# A nanobody against a DivIVA domain-containing protein

The target is a DivIVA domain-containing protein from Actinomycetes, or possibly one domain of it. Its site combines two helical stretches with a neighbouring loop, and carries both hydrophobic and charged side chains.

Target sequence: MSQYFQVGKVDLWNPSNRVAELFVRTSEAVAPLVGVPTGIGPMRADDYEIDLDVFVGFVDALVSQYRRSSHPILRSLLEGFLATALVLVDRADRDLPALRADAPLDPRDVSVGADGISPLGDAERLKQLAVAQARAMPR

Starting nanobody (VHH): QVQLVESGGGLVQAGGSLRLSCAASGFTVILYKMAWYRQAPGKEREWVAAIAAFEDDTKYADSVKGRFTISRDNAKNTVYLQMNSLKPEDTAVYYCYVRLGGGYWGQGTQVTVSA

Predicted structure:
């Protein structure tokens, strides 16, 4: 069975129930990293209504954290969620300023290995993952 | 560094067809929403068509629906506008557009449709 993520009367994504629930629970799990609400409303009649301005702000804040972090685990845990969210934001005809902004290193998110400081999160990598995710995201 | 170069414009009789090309450099076209705009003499620039980032979803202005098709060739990093059943009112300079935070425009290509 499937559910819809919607903005008003526009369907953005029609995943299976399990994938929909995982996406929502993941959004709630990562929201504390940025301290803002997700913008994904409760399920009603098999649908999730998205408050678009809130959701875009949430995703943009997470993109900023991703790009400012050299911590490979933080980047890895965020990438799948962010790549999926990028497709939703694009389908809703909105932009994410954090994808193009300068991203100074956040010293709290530094990971140093034998080869020095790990790379920061890469906006082009997120976009490439979004291309792959979109192929599995029916409307 | 970002560059958009349009080509394929020309003079064509009403009912004819043209294919415009927008060769992009400095970014990868599938990663960004791209669009065609046009500007007729004495008029403001108007949106014609757009293709989504990441996927092949397309949108069209009502005046061109069913006649124009926007598409993308990722291997050539190029966006196209196939224009069929051309009318004299399609006469304009056609511009390729991408939003990379700020907007970037090509230099335009002239399309002239004679009666």
């Amino acid at each position: 069975m499937s559910q819809y993520f919607q903005v008003g009367k526009v369907d953005l994504w029609n995943p299976s129930n399990r994938v929909a629930e995982l996406f929502v629970r993941t959004s709630e799990a990562v929201a504390p990293l940025v301290g803002v609400p997700t913008g994904i409303g409760p399920m009603r009649a098999d649908d999730y209504e998205i408050d678009l301005d809130v959701f875009v702000g949430f995703v943009d804040a997470l993109v900023s954290q991703y790009r400012r972090s050299s911590h490979p685990i933080l980047r890895s845990l965020l990438e799948g969620f962010l790549a999926t969210a990028l497709v939703l934001v694009d389908r809703a005809d909105r932009d994410l300023p954090a994808l193009r902004a300068d991203a100074p290193l956040d010293p709290r998110d530094v990971s140093v290995g034998a080869d020095g400081i790990s790379p920061l999160g890469d906006a082009e990598r997120l976009k490439q993952l979004a291309v792959a995710q979109a192929r599995a995201m029916p409307r | 560094q970002v560059q958009l170069v349009e080509s394929g414009g020309g003079l064509v009789q009403a009912g004819g067809s043209l294919r415009l090309s927008c060769a992009a450099s400095g970014f990868t076209v599938i990663l960004y929403k791209m669009a065609w705009y046009r500007q007729a003499p004495g008029k403001e620039r108007e949106w014609v068509a757009a293709i989504a980032a990441f996927e092949d979803d397309t949108k069209y202005a009502d005046s061109v629906k069913g006649r124009f098709t926007i598409s993308r060739d990722n291997a050539k990093n190029t966006v196209y506008l196939q224009m069929n059943s051309l009318k004299p009112e399609d006469t304009a300079v056609y511009y390729c557009y991408v939003r990379l935070g700020g907007g970037y425009w090509g230099q335009g290509t002239q399309v002239t449709v004679s009666a």

Residues are numbered sequentially along each chain, without an antibody numbering scheme. All structures and outcomes here are computed predictions, untested by experiment. Each mutant is built from the reference, the best design so far, and compared with it.

## The binding loops and the helical face

Under A53V, in CDR2, predicted affinity for the target drops sharply. The nanobody's Ala53 makes a backbone hydrogen bond to target Asp90, whereas valine only packs against that residue. A new backbone bond forms in CDR3, but contacts with target Lys127 and Ala134 are lost. The branched side chain probably crowds a close approach.

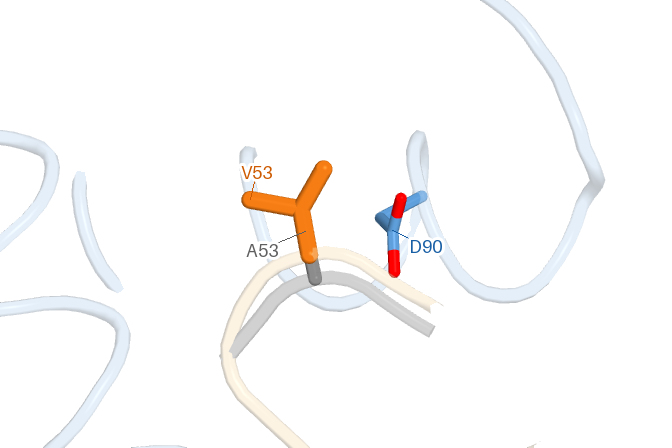
A53V beside target Asp90, with the old side chain gray, the new one orange and target residues blue. Dashes in these pictures mark polar contacts in a single prediction; the text follows the consensus of the predictions, so the two can differ.

Relative to the reference, G102S in CDR3 makes the predicted interaction neither stronger nor weaker. Neither glycine nor serine touches the target consistently, so the added hydroxyl has no evident partner. Glycine stays.

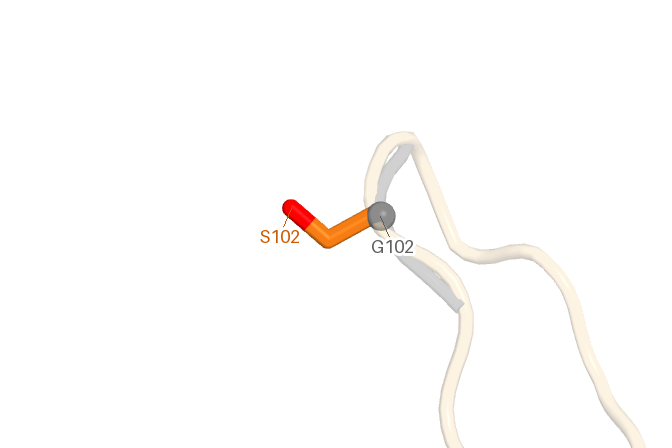
G102S, with no target residue near enough to be drawn.

Should Y32F be adopted in CDR1, the target is expected to be held about equally tightly. Both rings pack against target Lys127, suggesting that the hydroxyl matters little, although the nanobody's Leu31 loses its backbone hydrogen bond to that lysine. The reference keeps tyrosine.

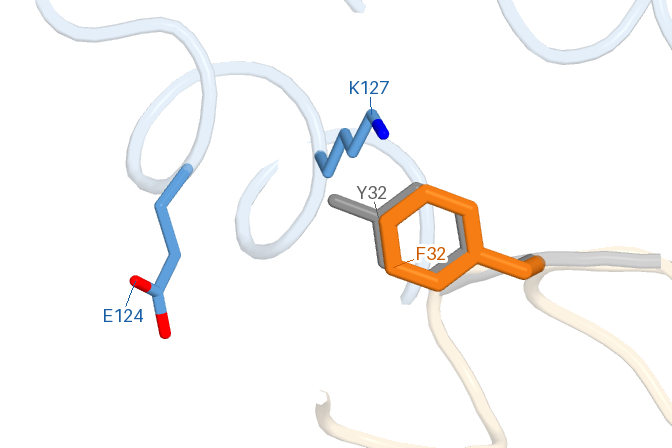
Y32F with target Glu124 and Lys127.

For R99P, in CDR3, the model expects binding to hold. Arginine forms a salt bridge with target Asp95, and proline makes no lasting contact. That bridge may be worth little on its own, as is common for exposed ion pairs. Arginine is retained.

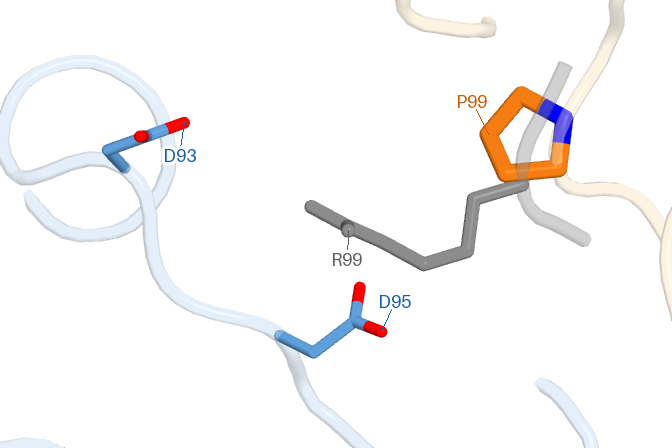
R99P with target Asp93 and Asp95.

Under F54W, in CDR2, predicted affinity falls steeply. The nanobody's Phe54 lies between the helical stretches, against target Leu86, Val87, Asp90, Lys127, Ala130 and Val131. With tryptophan, the model cannot place the nanobody reliably. The double ring is probably too large for this largely hydrophobic pocket.

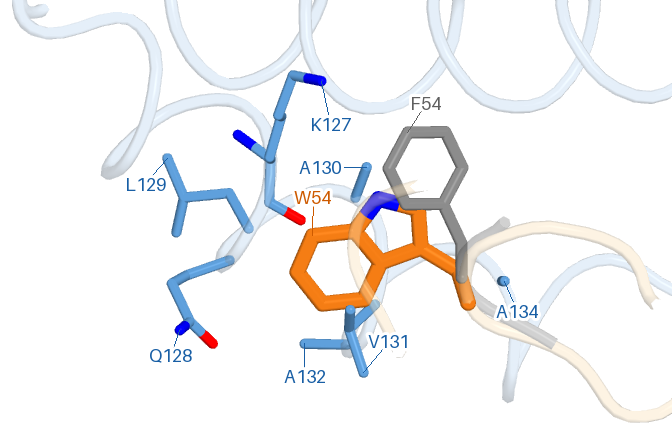
F54W, overlaid on the reference pose, with target residues including Lys127, Ala130 and Val131.

## CDR3 and the charged loop

Relative to the reference, L100D makes the predicted interaction stronger. Leucine only grazes target Arg100, while aspartate packs against it and makes a backbone hydrogen bond with it. The nanobody's Arg99 also gains a salt bridge and a hydrogen bond to target Asp93. An acidic side chain plausibly suits this basic neighbourhood better than a hydrophobic one. This mutant becomes the reference.

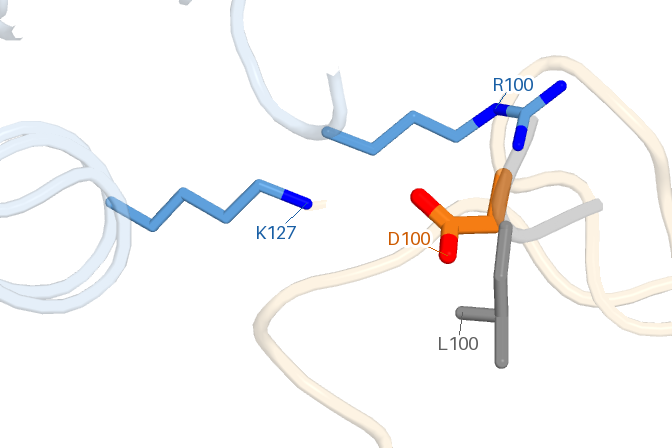
L100D with target Arg100 and Lys127.

Should R99L, D100L and G102L be adopted together, the target is expected to be held much more weakly. The nanobody loses the Arg99 salt bridges to target Asp93 and Asp95, along with the Asp100 contacts to target Arg100. The leucines scarcely reach the target, and a new bridge from nanobody Lys59 to target Asp93 does not compensate. Hydrophobic residues seem a poor match for this charged loop, though their individual costs are unknown.

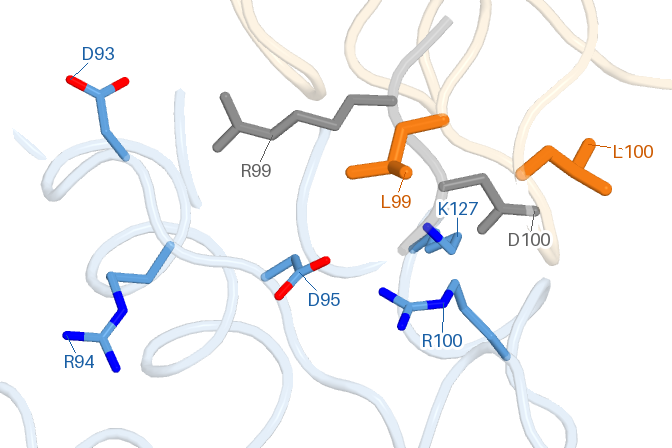
R99L and D100L with target Asp93, Arg94, Asp95, Arg100 and Lys127.

## The surroundings of target Asp90 and Asp95

For Y32A, K33Y and F54Y together, the model expects binding to rise. In CDR1, alanine gives up the packing on target Lys127, and Tyr33 only brushes target Asp90 and Asp93, with which lysine formed salt bridges. In CDR2, Tyr54 keeps the same pocket partners as phenylalanine.

The nanobody's Arg99 now bridges to target Asp90 and packs on Arg94, giving up its bridge to Asp95 and its hydrogen bond to the Asp93 backbone. Nanobody Ala53 also packs on target Asp90. Removing the lysine may free that aspartate for the arginine, but no single mutation can be credited. All three are carried into the new reference.

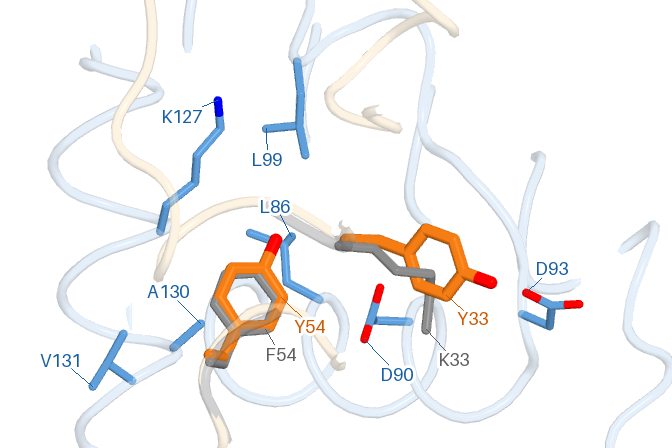
F54Y and K33Y with target residues including Leu86, Asp90, Asp93, Lys127 and Val131.

Under G101Y, in CDR3, predicted affinity goes far down. In the reference, the nanobody's Gly101 and Gly102 both make backbone hydrogen bonds to target Asp95. Tyrosine packs on target Ala101 instead, and both bonds disappear. Glycine's small size and flexibility probably let the backbone approach the aspartate.

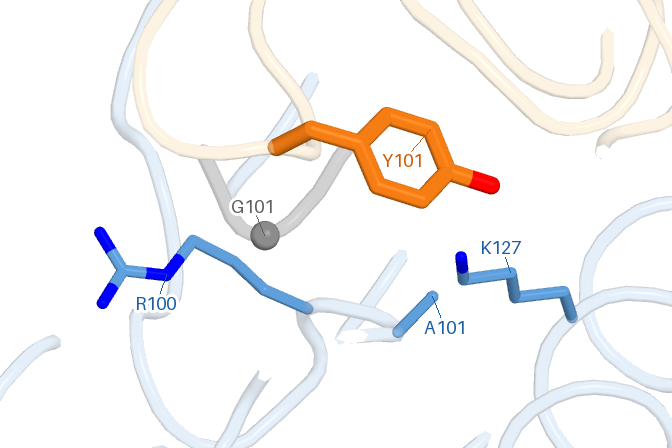
G101Y, with the reference overlaid on the new pose, near target Arg100, Ala101 and Lys127.

Relative to the reference, the combination of I30V, G101E and G103Y makes the predicted interaction much weaker. No dependable pose emerges. In the reference, nanobody Ile30 packs on target Val131, Gly101 bonds to target Asp95, and Gly103 has no regular partner. Glutamate at 101 could add both bulk and charge repulsion near that aspartate, but the other mutations may contribute.

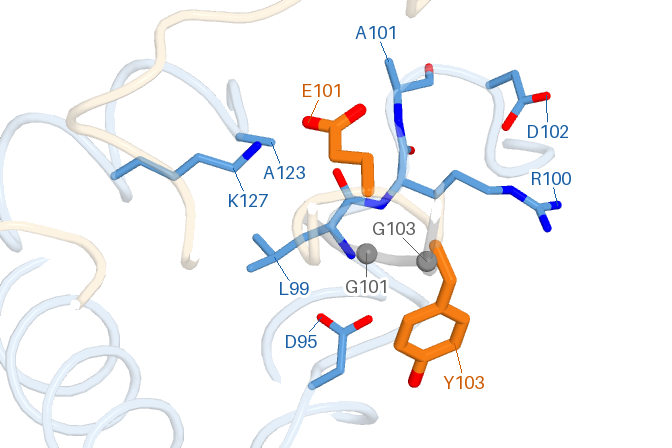
G101E and G103Y, overlaid on the reference pose, with target residues including Asp95, Arg100 and Asp102.

Should Y54F, D57N and G101T be adopted, the model expects a far looser hold on the target. Phenylalanine keeps the pocket contacts, and asparagine at CDR2 position 57 skims target Arg139 just as aspartate does. Threonine, however, loses the backbone bond to target Asp95, and the nanobody's Arg99 loses both salt bridges. Replacing the glycine is the likeliest cause, though it is not isolated here.

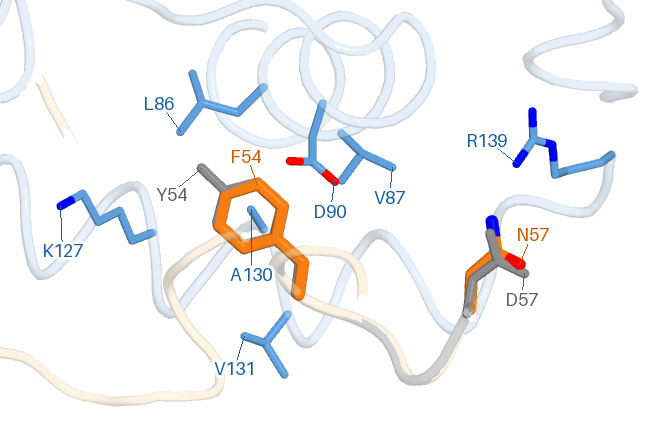
Y54F and D57N with target residues including Leu86, Val87, Val131 and Arg139.

For L31N, A53R and R99Y together, the model expects binding to fall heavily. It finds no convincing pose. Each mutation alters a contact point: nanobody Leu31 rests on target Glu124, Lys127 and Gln128, Ala53 fits against target Asp90, and Arg99 pairs with target Asp90 and Asp93. Lost packing, crowding and lost charge could each play a part.

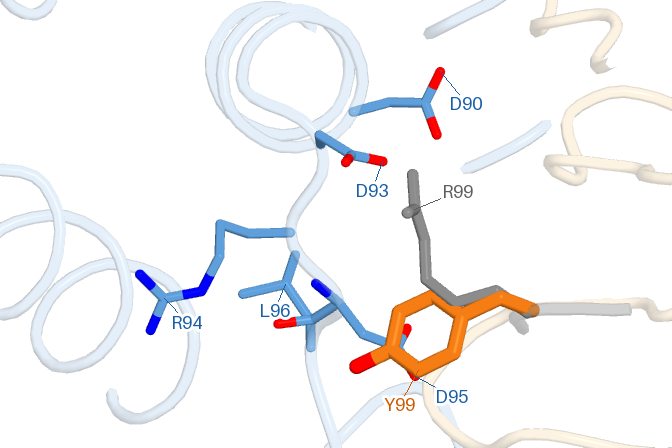
R99Y, overlaid on the reference pose, with target Asp90 and Asp93 through Leu96.

## The pocket and its charged rim

Under Y54V, D100F and Y104W, predicted affinity drops a long way. The nanobody's placement becomes uncertain. Valine is probably too short to fill the pocket, and phenylalanine cannot form the salt bridge that nanobody Asp100 makes with target Lys127 in this reference. Tyr104, in CDR3, has only a glancing contact with target Arg100. The three effects cannot be separated.

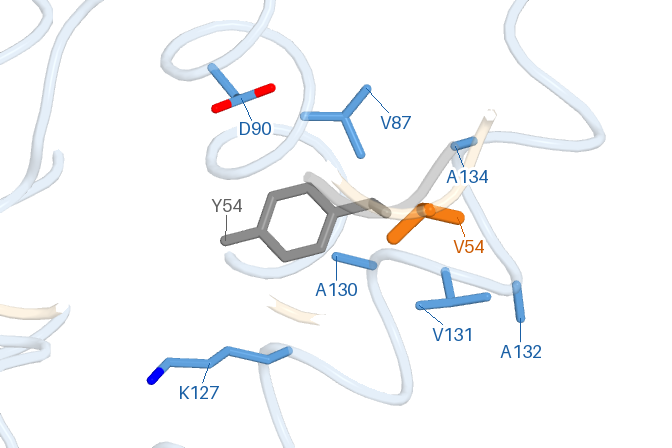
Y54V, overlaid on the reference pose, with target residues including Val87, Asp90, Ala130 and Val131.

Relative to the reference, Y33D makes the predicted interaction far weaker. The model settles on no reliable pose. Although the nanobody's Tyr33 touches target Asp90 and Asp93 only lightly, an aspartate here would bring negative charge close to both, so repulsion is a reasonable explanation.

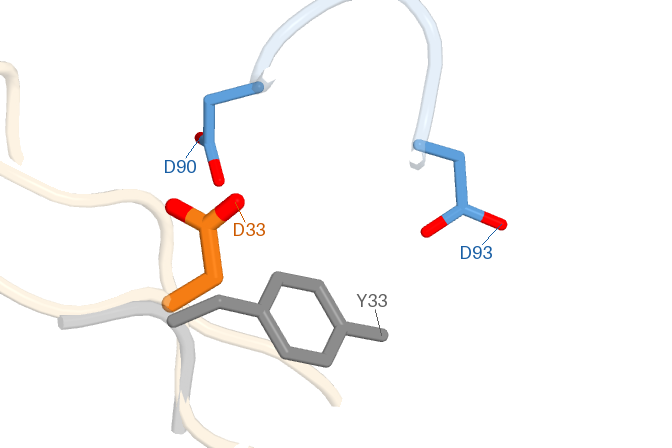
Y33D, overlaid on the reference pose, with target Asp90 and Asp93.

Should Y33F, D100E and G101D be adopted, the target is expected to be held far less tightly. Phenylalanine keeps the light contacts of tyrosine, and glutamate preserves the bridge to target Lys127. Aspartate at 101 trades the bond to target Asp95 for one to the backbone of target Ala101, while nanobody Ala53 and Arg99 lose some packing. Suspicion again falls on the missing glycine, without proof.

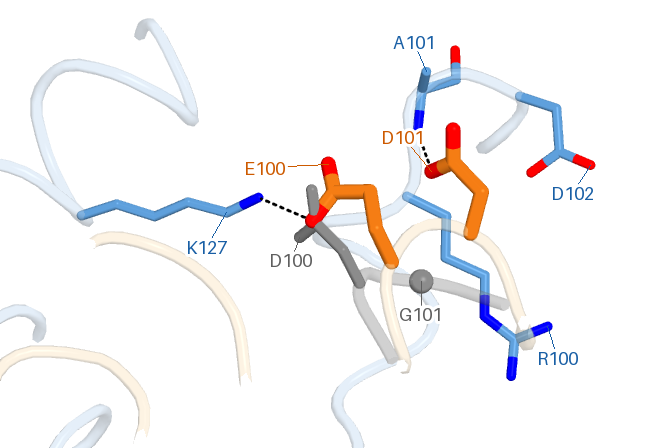
G101D and D100E, with the reference overlaid on the new pose, near target Arg100, Ala101, Asp102 and Lys127.

For Y54W, the model expects binding to fall sharply. Tyrosine packs into the pocket between the helices, whereas tryptophan again yields no trustworthy pose. The same result in two backgrounds supports a size limit.

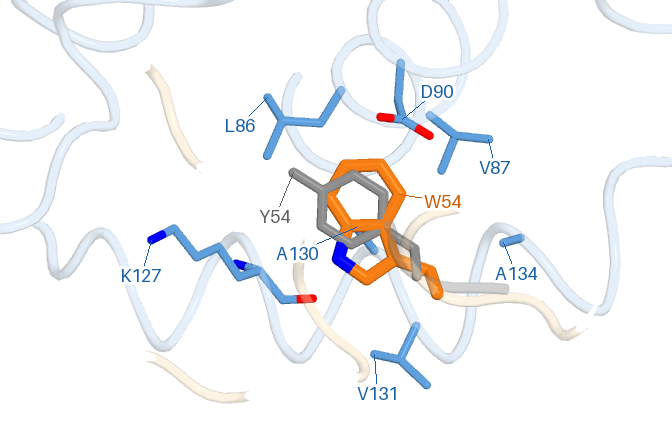
Y54W with target Leu86, Val87, Asp90, Lys127, Ala130, Val131 and Ala134.

## The assembled interface

The best design carries Y32A, K33Y, F54Y and L100D. It is predicted to bind far better than the starting nanobody, and its interface is modelled with confidence.

Final sequence: QVQLVESGGGLVQAGGSLRLSCAASGFTVILAYMAWYRQAPGKEREWVAAIAAYEDDTKYADSVKGRFTISRDNAKNTVYLQMNSLKPEDTAVYYCYVRDGGGYWGQGTQVTVSA

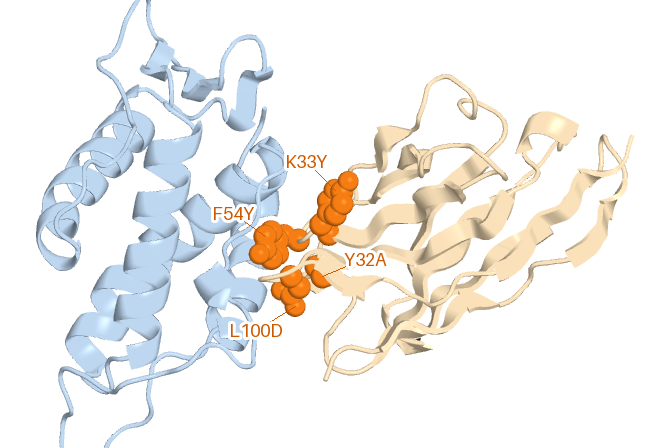
The whole final complex, with the target pale blue, the nanobody pale orange and the changed side chains as orange spheres.

The predictions favor a single aromatic ring, tyrosine or phenylalanine, at nanobody position 54, and a small residue at 53 beside target Asp90. Around them, nanobody Ile30 and Leu31 pack on one helix, Thr28 hydrogen-bonds to target Glu124, and Glu55 pairs with target Arg91, although these four are never varied alone.

In CDR3, the predictions favor aspartate at 100, near target Lys127 and Arg100, and glycine at 101, whose backbone joins that of nanobody Gly102 in bonding to target Asp95. Arginine at 99 complements target Asp90 and Asp93, though it appears dispensable in the starting design. The changes to avoid are tryptophan at 54, added bulk at 53 or 101, negative charge at 33, and hydrophobic replacement of the charged pair at 99 and 100.